Target, a bacterial HU family DNA-binding protein: MNKSELIQTLANKAKMTKADAARAVEALFGVSGGIIATALRKGDRVQITGFGTFETKKRKARTGRNPRTGKEIQIRATTTPSFRAGKGLKDAVKR

Starting nanobody, numbered sequentially along the chain: QVQLQESGGGLVQPGGSLRLSCAASGTISSILLIGWYRQAPGKERELVASILLADYLIYAESVEGRFTISRDNVKNTLYLQMNSLKPEDTAMYYCRDVLGDSWGQGTQVTVSS

Computed backbone of the complex, before any changes:
């Protein structure tokens, strides 16, 4: 399912116009100014009870090995977006 | 699960105002997308106003500028202020979790000349 299909599915499920659904999806997931991206850039989390939490993880600088050559390399500190599934979502996908 | 109950409907003349209330049994701010729907006779239910997360407001074009959605997290209440009412606004009005499974009984708004 791509973004366009998500928008149409939301519009049908929520009984809203396609234009309004597109606005809601862009407000939530837009990388330039969407709610989630903006919160993560500030170091905040977006917690959706029962569904999960969008957050960042910071990885410290460390030493690793090049898997092709075996030589030691420097791995820089990084900040990575992450999603942690909540109990409600985990239960919903269980068999 | 948060239960929601509508009130505040009534009969008004065109150009009049009403304020609908939606009382929540639980924490209303925990609902990701909450809003007001309406269903006119012979028509499908349509979303007219909603709040996404804390304060992102979404209005249907037909009501923008005339209706204002708001909530009071202390009273656990969602509101719809309806101004400049038209006969076309006559409908049963419902508040709900937009992604929820159930509908309440609603509150009737009738705008009659």
């Amino acid at each position: 399912m791509n973004k366009s299909e998500l928008i149409q599915t939301l519009a049908n499920k929520a009984k809203m116009t396609k234009a309004d659904a597109a606005r809601a999806v862009e407000a939530l997931f837009g990388v330039s100014g969407g709610i989630i991206a903006t919160a993560l850039r500030k170091g905040d989390r977006v917690q959706i009870t029962g569904f999960g939490t969008f957050e960042t993880k910071k990885r410290k600088a460390r030493t690793g090995r090049n898997p092709r050559t075996g030589k030691e390399i420097q791995i820089r500190a990084t900040t990575t977006p992450s999603f942690r599934a909540g109990k409600g979502l985990k239960d919903a996908v269980k068999r | 699960q948060v239960q929601l109950q509508e009130s505040g409907g009534g009969l008004v003349q065109p150009g009049g105002s009403l304020r609908l209330s939606c009382a929540a049994s639980g924490t209303i701010s925990s609902i990701l997308l909450i809003g007001w729907y309406r269903q006119a006779p012979g028509k499908e239910r349509e979303l007219v106003a909603s709040i996404l997360l804390a304060d992102y407001l979404i209005y249907a074009e037909s009501v923008e500028g005339r209706f204002t959605i708001s909530r009071d997290n202390v009273k656990n209440t969602l509101y719809l202020q309806m101004n400049s009412l038209k006969p076309e606004d006559t409908a049963m009005y419902y508040c709900r979790d937009v992604l929820g499974d159930s509908w309440g009984q609603g509150t009737q708004v009738t705008v009659s000349s």

All structures and binding changes described here were predicted computationally, and none was measured.

## Variant 1: Y59Q

Binder residue Y59, in CDR2, had no assignable contacts because the starting design could not be placed reliably on the target. In the Y59Q variant, predicted recognition improved, and this design became the template for subsequent edits. Q59 only grazed target D20, so the gain may have owed more to removal of the aromatic ring than to a new contact.

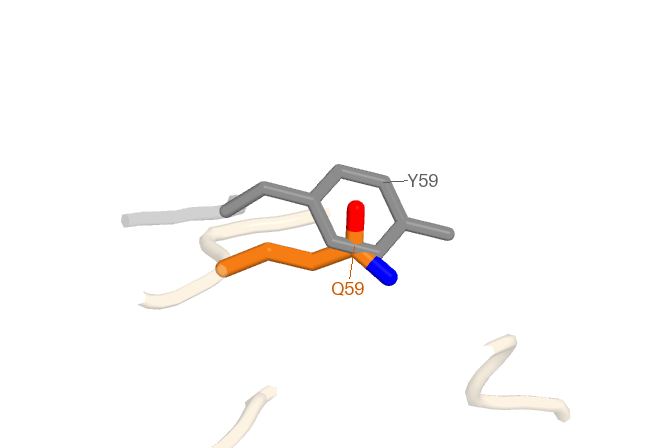
Y59Q, with the old side chain gray and the new one orange; target residues, blue in other close-ups, are too distant to appear. The close-ups each come from a single predicted structure, whose polar contacts are dashed; the discussion ignores those that don't recur across predictions.

## Variant 2: I58M

Binder I58, in CDR2, lay against the target's helical residues D20 and A24. The I58M edit left predicted affinity about the same, and the template was kept. M58 retained both contacts, although binder Y37 lost its packing against target K15. Methionine appeared to be an adequate aliphatic substitute.

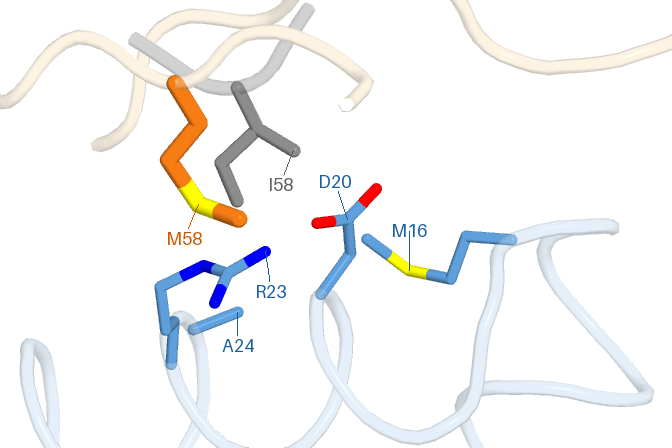
I58M with target M16, D20, R23 and A24.

## Variant 3: L53F

Binder L53, in CDR2, contacted I35 in a target helix. Weaker binding was computed for L53F, and the edit was dropped. No reliable complex emerged, possibly because a rigid ring fitted this hydrophobic site less well than an aliphatic chain.

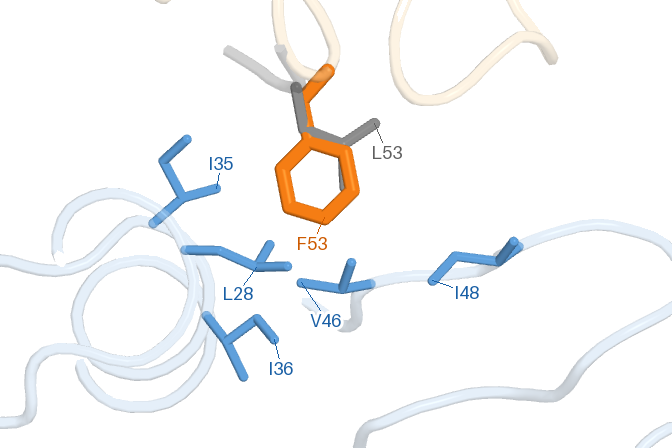
L53F with target L28, I35, I36, V46 and I48.

## Variant 4: L32I

Binder L32, in CDR1, bridged target L28, in a helix, and I48, in a strand. With L32I in place, the nanobody was predicted to bind more loosely than the template. Its position became uncertain, suggesting that side-chain branching mattered even at constant size.

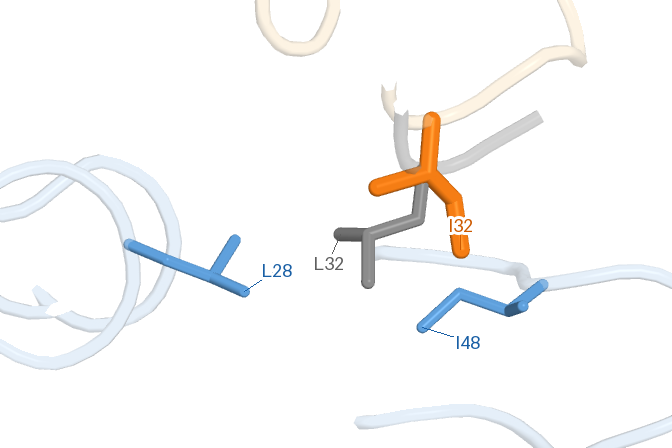
L32I with target L28 and I48.

## Variant 5: L32F

L32F put an aromatic ring in place of the same leucine, which touched target L28 and I48. The edit impaired modelled binding and left no dependable contacts. As neither hydrophobic replacement matched it, leucine probably contributed through its shape, and it was retained.

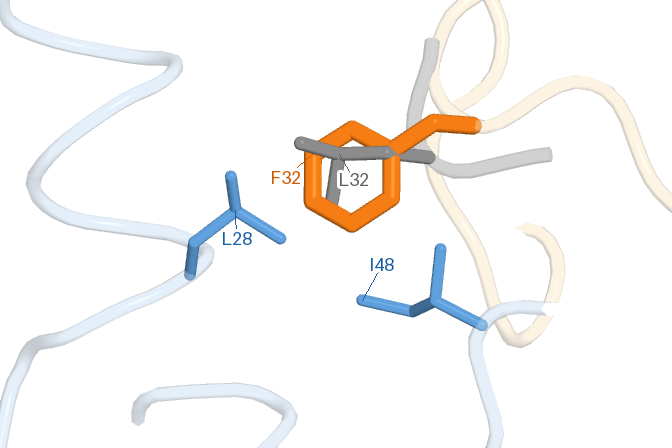
L32F with target L28 and I48.

## Variant 6: I31V

Binder I31, in CDR1, made only marginal contact with target T49. Modelling suggested that I31V had little effect on recognition, and the template stood. V31 brushed T49 in the same way, consistent with a peripheral position where one methyl group mattered little.

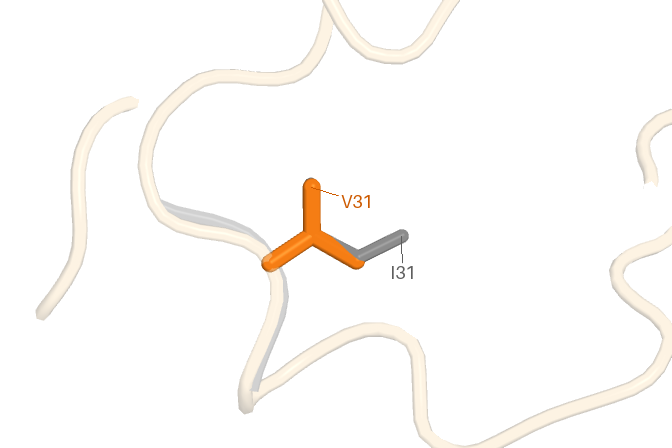
I31V, with no target residue near enough to be shown.

## Variant 7: I58W

I58W introduced a bulky indole where the binder's isoleucine met target D20 and A24. Predicted recognition was poorer than in the template. The variant had no well-defined binding mode, perhaps because tryptophan could not be accommodated so close to the helix.

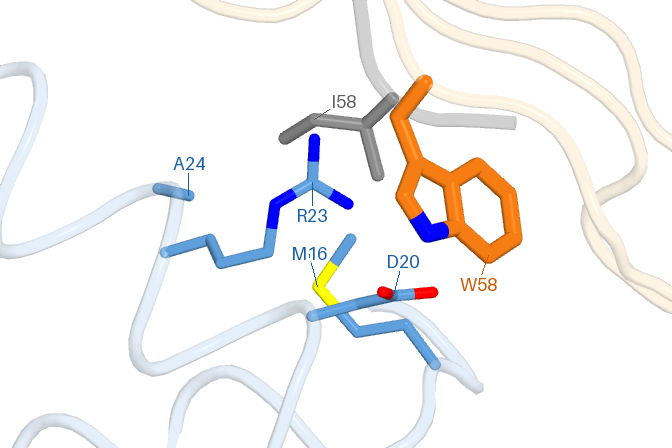
I58W, superposed on the template's pose, with target M16, D20, R23 and A24.

## Variant 8: I58V

I58V shortened the same side chain facing target D20 and A24. The edit compromised predicted affinity, so I58 remained. The complex could not be modelled with confidence. Together with the methionine and tryptophan results, this suggested a need for more reach than valine offered, without the bulk of an indole.

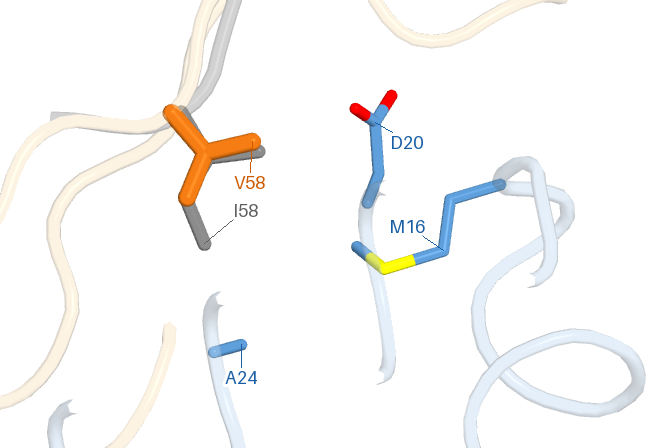
I58V with target M16, D20 and A24.

## Variant 9: Y56R

Binder Y56, in CDR2, rested on A27 in a target helix. Computed binding was weaker for Y56R than for the template, and no trustworthy arrangement was found. A flexible, charged chain was probably a poor substitute for a flat ring over the alanine's methyl group.

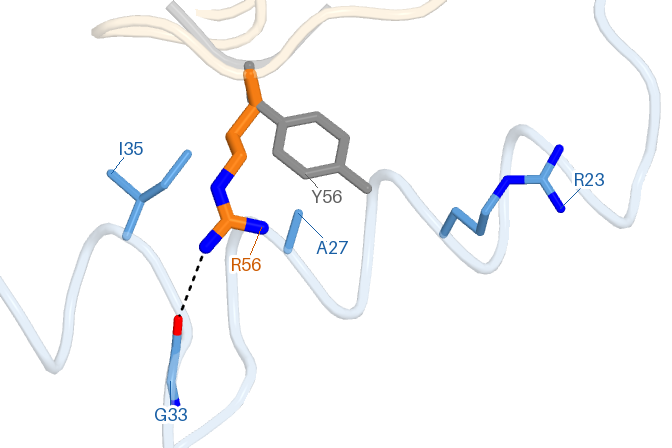
Y56R with target R23, A27, G33 and I35.

## Variant 10: L52Y

Binder L52, in CDR2, sat among target A24, L28 and I35. With L52Y, the nanobody was expected to bind far more loosely, and the edit was discarded. Its placement was unresolved; the larger, hydroxyl-bearing ring may have crowded this nonpolar helical patch.

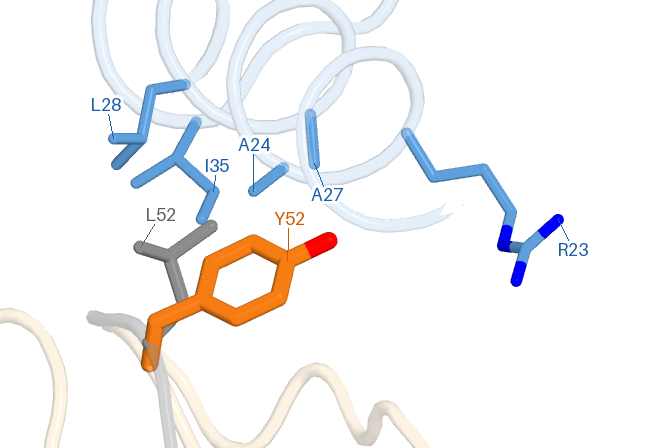
L52Y with target R23, A24, A27, L28 and I35.

## Variant 11: Y56I

Y56I exchanged the binder ring covering target A27 for a branched aliphatic group. It reduced predicted binding, and Y56 was kept. No new contacts could be assigned, but the result implied that hydrophobicity alone did not replace the broad aromatic face.

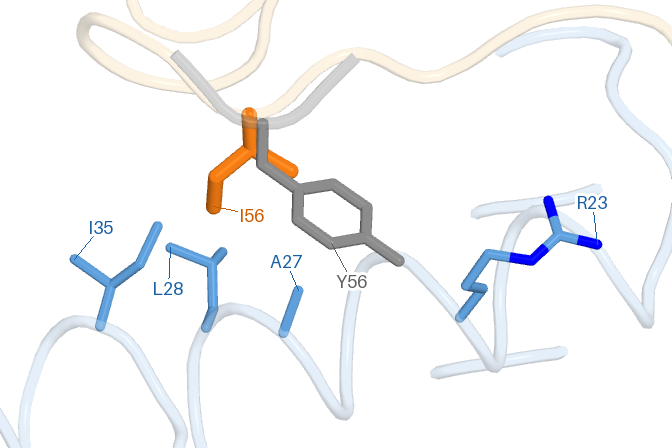
Y56I with target R23, A27, L28 and I35.

## Variant 12: L53E

L53E placed a carboxylate where the binder's leucine touched target I35. The model indicated that this greatly hindered recognition relative to the template, and it gave no reliable orientation. Burying a charge against a nonpolar surface was the likely penalty.

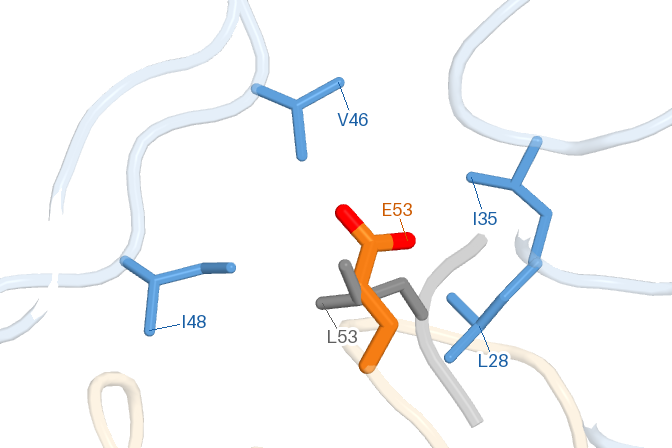
L53E with target L28, I35, V46 and I48.

## Variant 13: L33W

Binder L33, in CDR1, made no consistent contact with the target. In the L33W variant, predicted recognition was greatly improved, and this became the template. W33 packed against target L10 and A24, both helical, and loop residue M16. The large indole probably filled hydrophobic space that leucine could not span.

Contacts also shifted elsewhere. Binder L53 gained target L28, and binder L99 gained target K13. Packing was lost between binder L32, Y37 and A54 and target L28, A14 and I35, respectively.

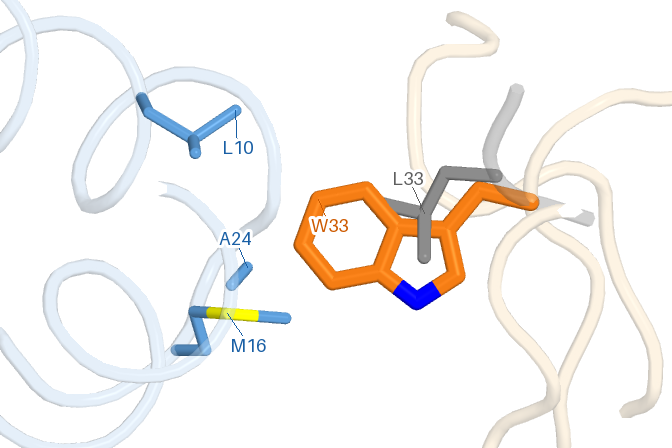
L33W with target L10, M16 and A24.

## Variant 14: Q59F

In the new template, binder Q59 lightly touched target R23. The Q59F edit severely compromised predicted affinity and was not carried forward. F59 still skimmed R23, while binder L99 lost its contact with target K13. The local contacts did not explain so large a drop, although both aromatic residues examined here fared worse than glutamine.

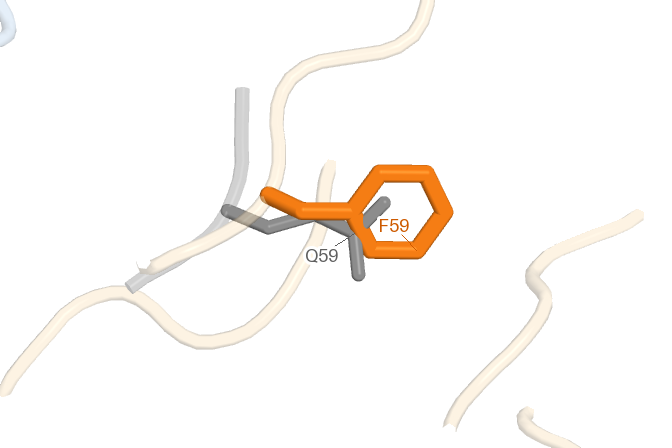
Q59F, with no target residue close enough to appear.

## Variant 15: L53M

Binder L53 now lay against target L28 and I35. Tighter binding was computed for L53M, which was incorporated into the template. M53 had the same partners, so the contacts alone did not account for the gain. Its flexible, unbranched chain may have conformed better to them, without the rigidity of phenylalanine or the charge of glutamate.

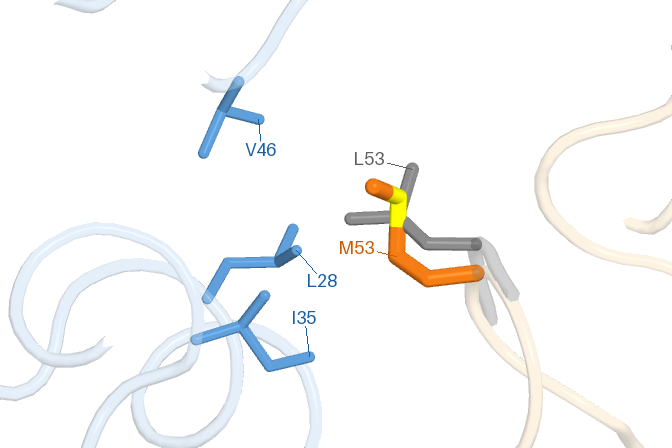
L53M with target L28, I35 and V46.

## Variant 16: Y56F

Y56F removed the hydroxyl from the binder ring resting on target A27. With this edit, the nanobody was predicted to bind much as before, and the template was unchanged. F56 preserved the contact, supporting the inference that the ring mattered more than the hydroxyl.

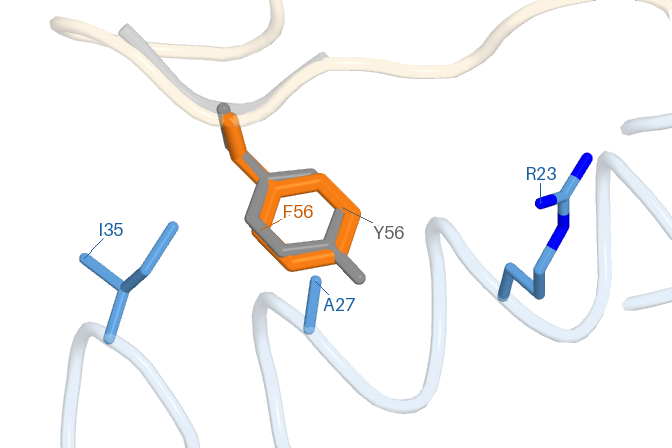
Y56F with target R23, A27 and I35.

## Variant 17: V98K

Binder V98, in CDR3, contacted A14 at the end of a target helix. V98K strongly impaired modelled binding and was set aside. The variant could not be positioned reliably. A long, cationic chain was probably ill suited to this small nonpolar contact, flanked by target K13 and K15.

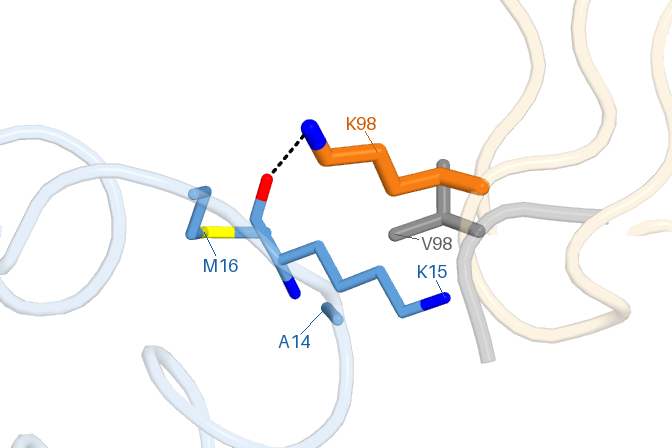
V98K with target A14, K15 and M16.

## Variant 18: L52F

In this template, binder L52 touched target A24 and L28. Modelling suggested that L52F greatly hindered recognition, so leucine was retained. No dependable complex was obtained. Because tyrosine had behaved similarly, the bulk of the ring was a likelier cause than the hydroxyl.

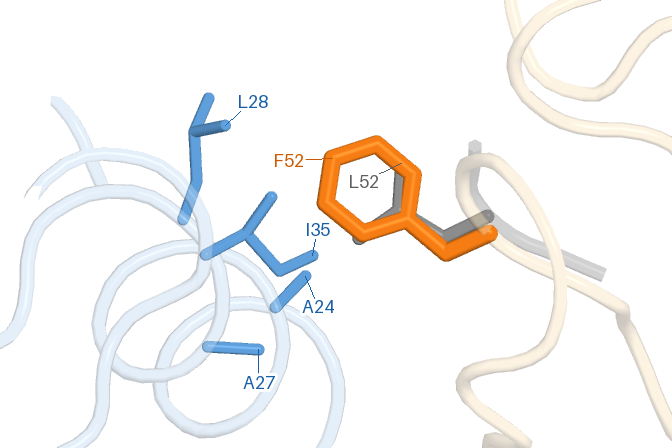
L52F with target A24, A27, L28 and I35.

## Final design and target preferences

The best design carried L33W+L53M+Y59Q and was predicted to bind far better than the starting nanobody, with moderate confidence in the modelled interface.

Final sequence: QVQLQESGGGLVQPGGSLRLSCAASGTISSILWIGWYRQAPGKERELVASILMADYLIQAESVEGRFTISRDNVKNTLYLQMNSLKPEDTAMYYCRDVLGDSWGQGTQVTVSS

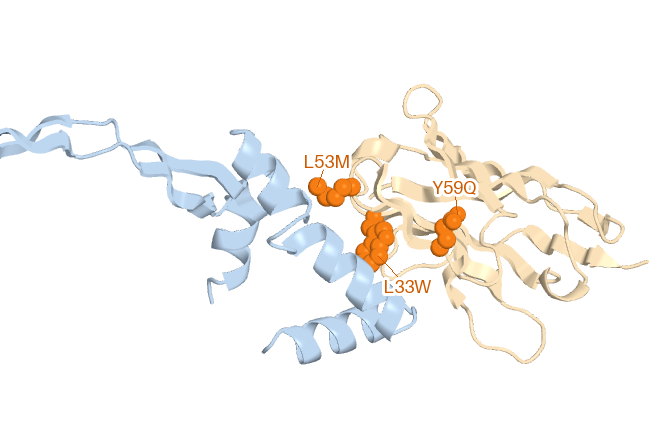
The final complex, with the target pale blue, the binder pale orange and the side chains changed by L33W+L53M+Y59Q as orange spheres.

The predictions favored a closely fitted, largely hydrophobic surface against the target's helices and adjoining loop. Tryptophan at binder position 33, spanning target L10, M16 and A24, gave the largest gain. In CDR2, they favored leucine at 52 against target A24 and L28, methionine at 53 against L28 and I35, tyrosine or phenylalanine at 56 over A27, and isoleucine or methionine at 58 against D20 and A24. Glutamine was preferred at the peripheral position 59, and leucine at 32, although the latter was examined only before L33W shifted the contacts.

In CDR3, binder V98 and L99 met target A14 and K13, respectively. The framework also took part: Y37 hydrogen-bonded to the backbone of target A14, Y37 and W103 lay against target K15, and L47 contacted target M16. Of these binder positions, only 98 was varied, so preferences at the others remained unknown.

The predictions argued against aromatic rings at binder positions 52, 53 and 59, loss of the ring at 56, valine or tryptophan at 58, and charged side chains at the nonpolar contacts made by 53, 56 and 98.